Substitutions in a minibinder against a TlpA family reductase

The target was a TlpA family protein disulfide reductase from Gammaproteobacteria. Its site combined exposed loops with parts of neighbouring strands and helices.

Target sequence: MKLLYSFLFLFCFSTIASETAPTPAQALNLAQYQGKVVLLDFWASWCGPCRQSFPWLNQMQQKYRDQGLVIIAINEDEERADAMQFLQKYPAQFSLVFDPQGELASHYQLQGMPTSIFLDRTGQIRFSHAGFFTAKTQDYEHEIQQLLQEDTK

Starting minibinder, 93 residues: EDEHAFEPEDFERLKARIRAGPDSPEGREALEELRRIVRARIDEWDLVEFEVVTDDDGRLYLEMSFYRRRRGARSSRDRRNYEKIYAMAMSLQ

In silico complex, binder last:
Amino acid sequence: MKLLYSFLFLFCFSTIASETAPTPAQALNLAQYQGKVVLLDFWASWCGPCRQSFPWLNQMQQKYRDQGLVIIAINEDEERADAMQFLQKYPAQFSLVFDPQGELASHYQLQGMPTSIFLDRTGQIRFSHAGFFTAKTQDYEHEIQQLLQEDTK
Amino acid sequence: EDEHAFEPEDFERLKARIRAGPDSPEGREALEELRRIVRARIDEWDLVEFEVVTDDDGRLYLEMSFYRRRRGARSSRDRRNYEKIYAMAMSLQ
């Protein structure tokens, strides 16, 4: 009786953790966003400039959500606890994907952070911005508006 | 052929030299060379600040901040006369 309980405990832990954890690409699942304008934002808790981009991203998500904007912030911290500390100070009003092994960062060939990648309604990359130009946020918003005005074919 | 083009491999070599000793003469030389490369790619700035930052786990990061002088400002020494126009952080690992 006692050996069965201990075995079931260990087996349940291993099985649940092994079978339910999605990869970063599976969690991102861009196919579900066909017809939406998607802004991918790569960030990490150690990224000083990322603190400046988050309030602007919140404003854009709030302003354009009903027009079809989806912002997805892709976290590059190895330890999720570090990301969660950042988020306590800089809350996100958009979706989050965790990339602790850097698979997505490598796929998109990132050189630094923050990096924003703008996908049109067909899923094509249209704009890419490495770093955060605080003086150019109006230009970034115009790019979002341009993509939102385009029709899906 | 563009003889002044910078290759991604050159960035990685400079990052490795900075990582090996950011305060060493070789690390400072590599940081200054990296500054020249970044300047050539961003022409709309008047001041750049580079900072090598160490996190709690001992990992090194480079933070870069680019400033433009405000229109009508006369003093180049007063930091209130500059606005940050661009910032980026990169891992030196």

All structures and binding outcomes here were computed, and none was measured. Each round made substitutions in the current lead, the best binder so far, initially the starting design.

Round 1 tried K84L and A89E in the binder's third strand. The K84 backbone had hydrogen-bonded to target T134, while A89 had nestled against target W46, C47 and P49 and paired backbones with M113. Introducing these substitutions lowered predicted binding. No reliable complex emerged, but a charged glutamate may have fitted poorly against that largely nonpolar patch.

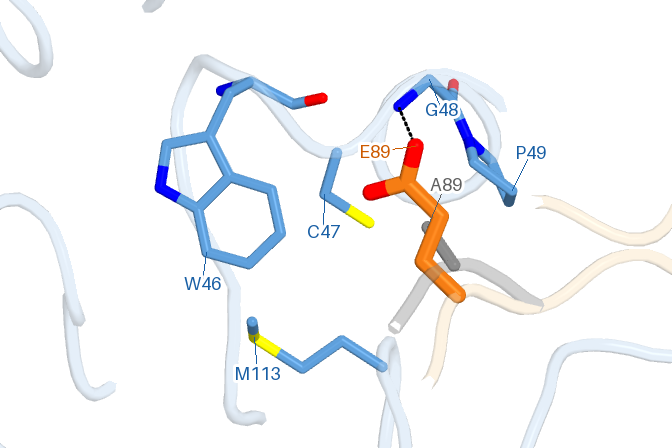
A89E near target W46, C47 and P49, with the old side chain gray, the new one orange and target residues blue. The close-ups each come from a single predicted structure, whose polar contacts are dashed; the text goes by what most predictions agree on, which may be fewer bonds.

Round 2 tried I85L and A87I in the same strand. Binder I85 had touched target A135 and paired backbones with T134; binder A87 had touched target P49 and paired with F132. With both substitutions, the binder was predicted to grip worse. Its placement was uncertain, though a branched side chain at 87 might have crowded target P49.

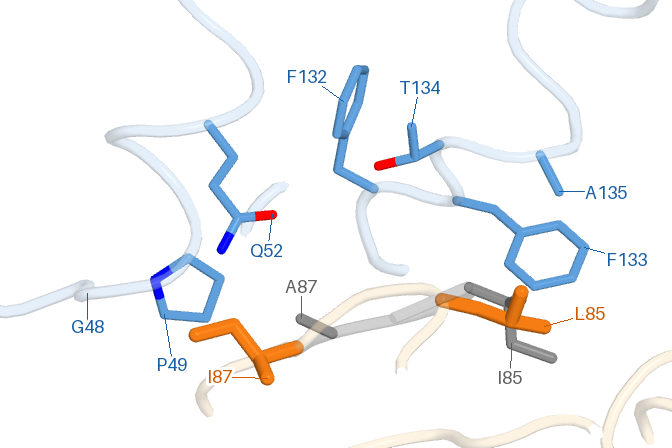
A87I and I85L near target P49, F132, T134 and A135.

Round 3 combined Y61M, M88I and A89G. Binder Y61, in the second strand, had shared target W46 with binder A89, and M88 had lain across target G112, A130 and G131. On this prediction, the set made binding weaker. No dependable contacts could be read; less packing around target W46 and a floppier strand were possible causes.

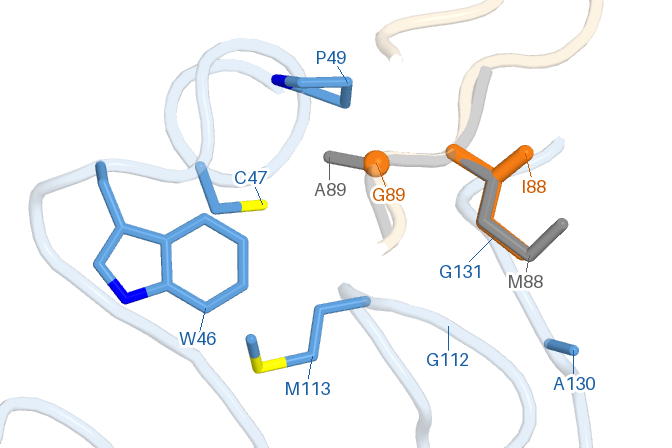
M88I and A89G near target W46, G112, M113 and G131.

Round 4 combined E44Y, K84H and I85A. Binder loop residue E44 had grazed target K136, and the other two had made backbone hydrogen bonds to target T134. The set was expected to weaken the complex. The binder could not be placed with confidence, but alanine may have offered too little packing surface at 85.

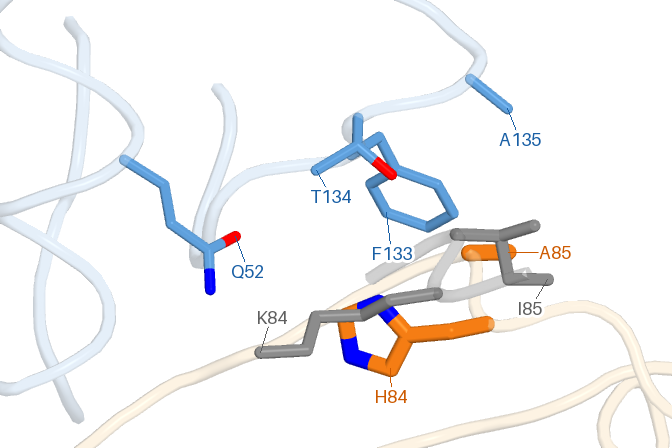
I85A and K84H near target F133, T134 and A135.

Round 5 tried A87L and A89M, replacing both alanines that touched target P49. Against the target, this made for a worse binder in the prediction. No convincing arrangement was found. The larger side chains plausibly held the strand too far away for backbone pairing.

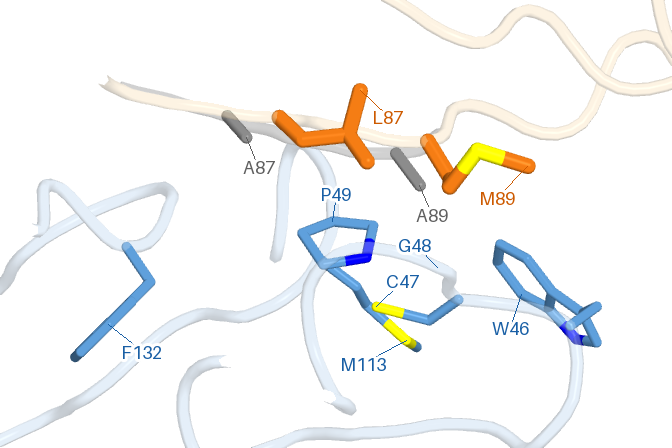
A89M and A87L near target W46, P49, M113 and F132.

Round 6 tried A87W and M88T, where the old residues had met target P49 and target G112, A130 and G131, respectively. Following these substitutions, the modelled binder bound more weakly. Its position was unresolved, although tryptophan at 87 fitted the idea of crowding.

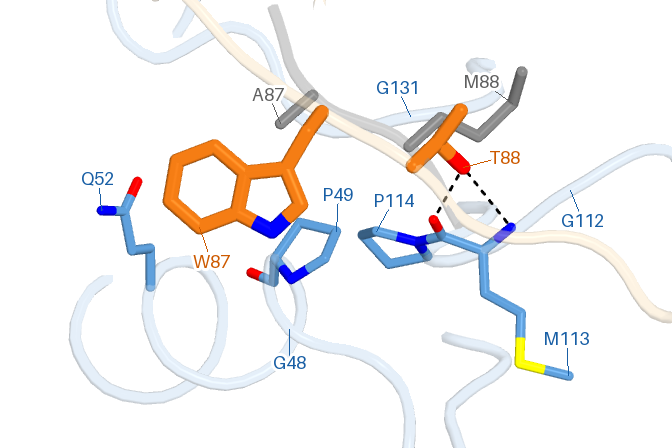
A87W and M88T near target P49, G112 and G131.

Round 7 paired R68M with A89E. Binder R68, in the second strand, had only brushed target A135, whereas A89 had sat against target W46, C47 and P49. Introducing the pair reduced computed binding, so the starting design remained the current lead. Again there was no trustworthy complex. Suspicion fell on the glutamate shared with round 1, though it was never tested alone.

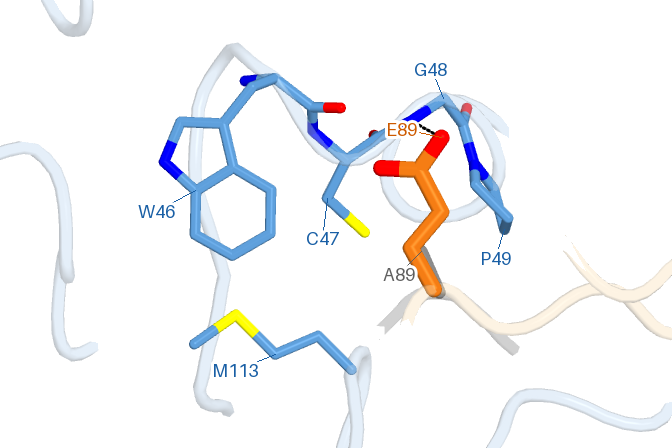
A89E near target W46, C47, P49 and M113.

Round 8 tried A5L and D57R in binder loops. A5 had lacked a steady contact, and D57 had sat near the like charge of target D82. With these substitutions, the binder was predicted to grip better and became the current lead. R57 formed a salt bridge with target D82 and lay against E79, while the backbones of binder L5 and F6 hydrogen-bonded to target Q111. Turning repulsion into attraction probably helped, but either substitution could have contributed.

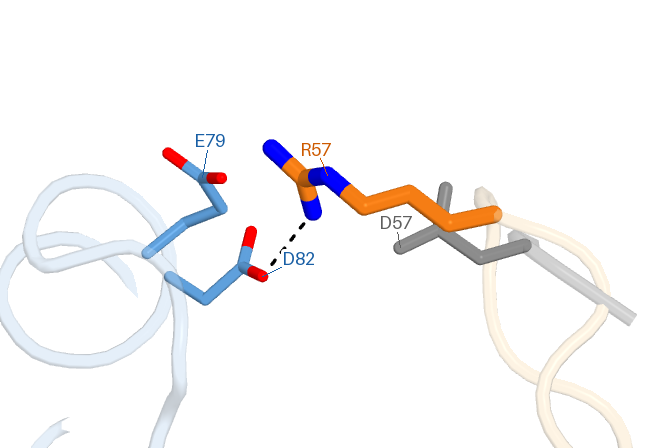
D57R near target E79 and D82.

Round 9 combined R57D, R59N and M88F. Both arginines had bridged to target D82, with R59 in the second strand also reaching target E78; M88 had covered target G112, A130 and G131. On this prediction, binding was about the same, and the current lead stayed. Positions 57 and 59 lost their contacts, but F88 added target Q111 and M113, and binder F6 and F11 leaned on Q111. Extra packing may have offset the lost salt bridges.

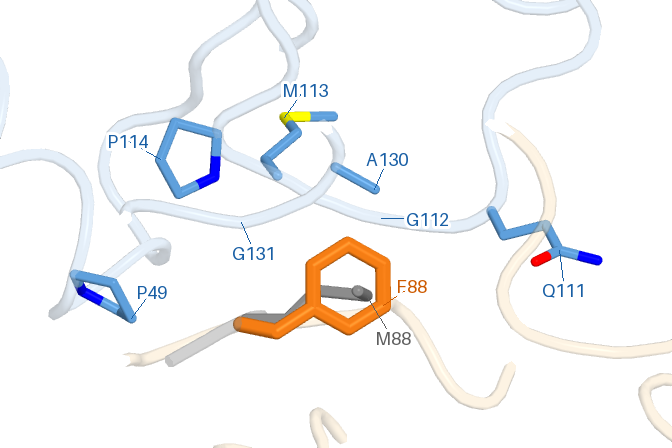
M88F near target Q111, G112, M113, A130 and G131.

Round 10 tried E63V and Y86F. Binder E63, in the second strand, had hydrogen-bonded to the backbone of target G48. Y86, in the third, had bonded to that of target A130 and lain along A130 through F133. The pair was expected to weaken the complex and was dropped. V63 touched target P49, F86 kept its packing and binder F6 rested on target Q111. Both hydrogen bonds disappeared, however, and either loss might have mattered.

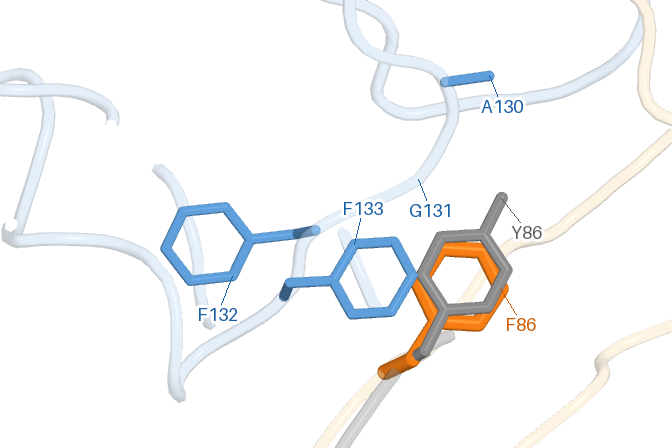
Y86F near target A130, G131, F132 and F133.

Round 11 tried E3Y and I85Y. E3, in the binder's N-terminal loop, had no consistent partner, while I85 had touched target F133 and paired with T134. Against the target, these made for a better predicted binder, which became the current lead. Y85 retained those contacts and Y3 reached target F133, although binder F6 lost its bond to target Q111. The new aromatic contact was a plausible source of the gain.

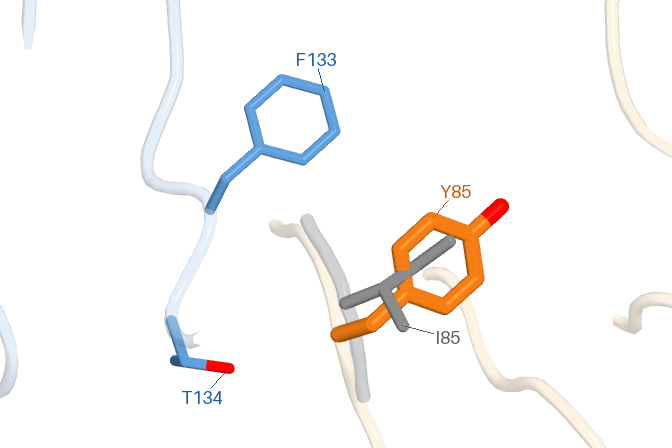
I85Y near target F133 and T134.

Round 12 tried M88I and M90K in the third strand. M88 had rested on target G112 and G131, and M90 had skimmed target W46, Q111 and G112. Following these substitutions, the binder was predicted to bind more weakly and was set aside. Yet I88 added target M113 and A130, K90 hydrogen-bonded to the target Q111 backbone, and binder D2 engaged target S128. These contacts did not explain the decline.

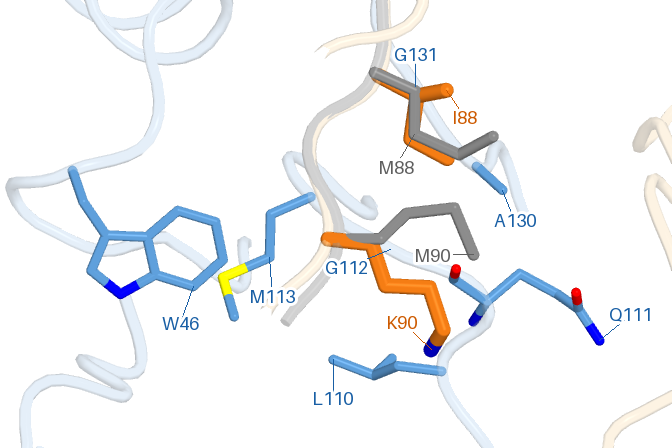
M88I and M90K near target Q111, G112, M113 and A130.

Round 13 combined F11L, Y85I and Y86G. F11, in the binder's first helix, had made no lasting contact. Y85 had met target F133 and T134, and Y86 had covered target A130 through F133. Introducing the set raised predicted binding, and it became the current lead. L11 touched target Q111 and I85 added packing and a backbone bond with target A135, while G86 made only glancing contact. Binder Y3 now met target T115 and I117 and hydrogen-bonded to the Y108 backbone. Removing the ring at 86 may have made room for the binder's N-terminal loop, though no variant isolated this.

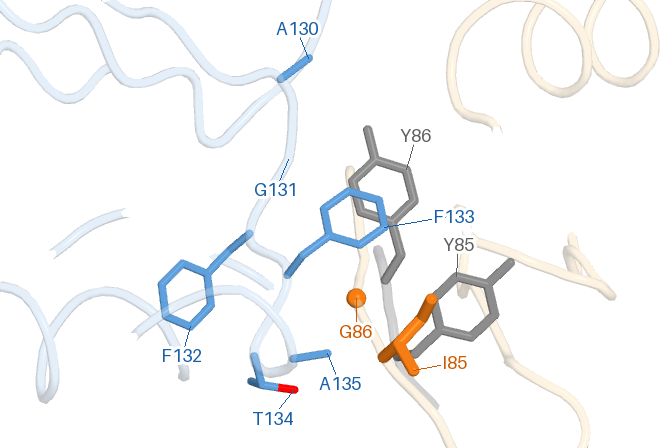
Y85I and Y86G near target A130, F133, T134 and A135.

Round 14 tried W45V alone, at a binder loop position without steady target contact. With W45V, the modelled binder gripped better and became the current lead. V45 settled against target F133 and binder L5 against target A130. Binder E44 lost a salt bridge to target K136, and binder M90 lost packing with target Q111. The compact valine probably fitted beside F133 more readily than tryptophan.

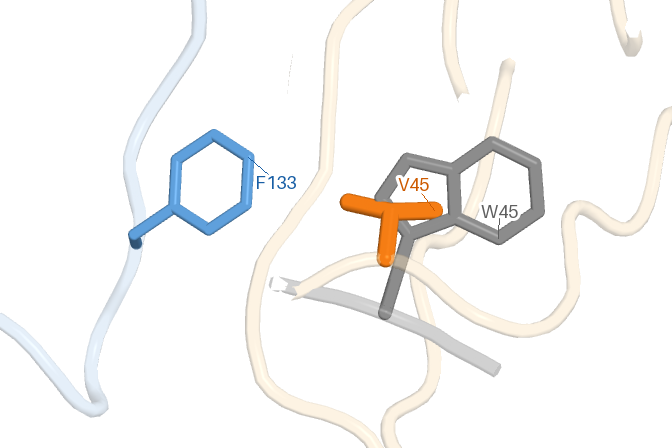
W45V near target F133.

Round 15 tried A89L and S91R in the third strand. Both old residues had touched target W46, with A89 also meeting target C47 and M113. On this prediction, the pair made binding far weaker, and it was discarded. L89 kept those contacts and added target P49, but R91 had no steady partner. Binder Y3 left target Y108, T115 and I117 for I125, and binder H4 bonded to target Q109. Added bulk near W46 may have shifted the wider interface.

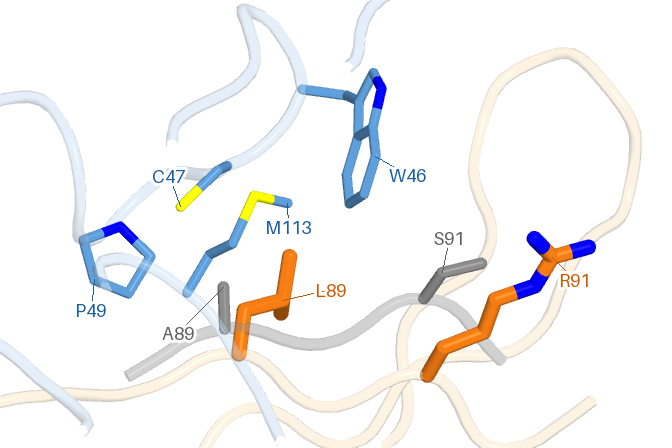
A89L and S91R near target W46, C47, P49 and M113.

Round 16 tried I42T and M90Y. Binder loop residue I42 had pressed against target F133, while M90 had lightly touched target W46, Q111 and G112. The pair was expected to weaken the complex and was not kept. Y90 packed against target Q111 and G112, but T42 lost contact, suggesting that nonpolar cover on F133 mattered more.

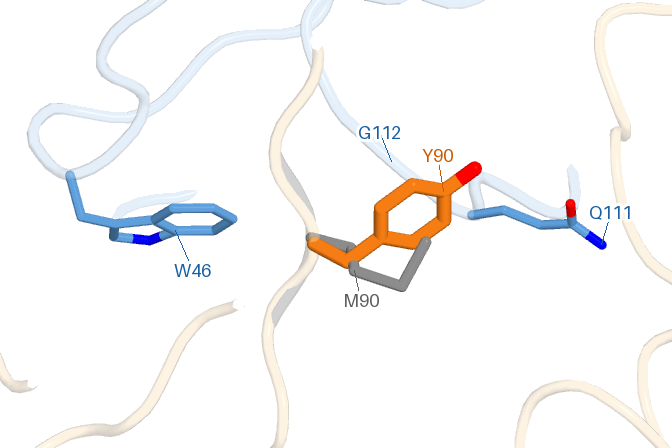
M90Y near target W46, Q111 and G112.

The best design overall came from round 14 and carried E3Y, A5L, F11L, W45V, D57R and Y86G. Its predicted binding was far better than that of the start, and its interface was modelled with confidence.

Final sequence: EDYHLFEPEDLERLKARIRAGPDSPEGREALEELRRIVRARIDEVDLVEFEVVTDDRGRLYLEMSFYRRRRGARSSRDRRNYEKIGAMAMSLQ

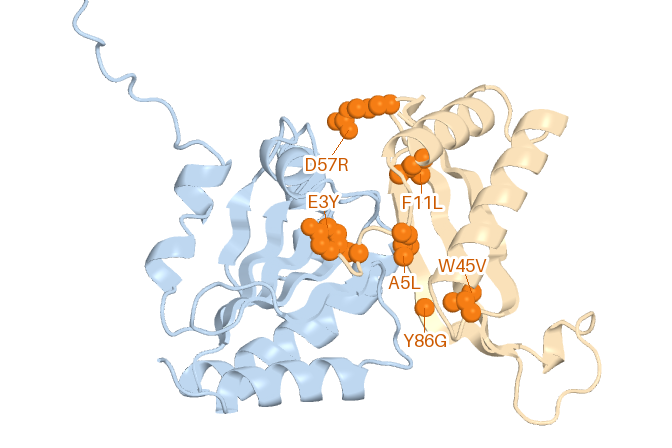
The final complex, with the target pale blue, the binder pale orange and side chains that differ from the start as orange spheres.

Overall, the predictions favored a binder strand whose positions 85, 87 and 89 paired backbones with target T134 and A135, F132, and M113, respectively. Isoleucine suited 85, alanine 87 and 89, and methionine or perhaps phenylalanine 88. Around that strand they favored nonpolar I42 and V45 on target F133, Y61 and S91 on target W46, and arginines at 57 and 59 facing the target's acidic E78, E79 and D82, although packing elsewhere seemed able to replace those charges. Glycine at 86 went well with tyrosine at 3, near target T115 and I117, and leucines at 5 and 11, near target Q111. They disfavored designs with bulk at 87, a larger residue or glycine at 89, or threonine at 42, though each of these was tried only alongside other substitutions.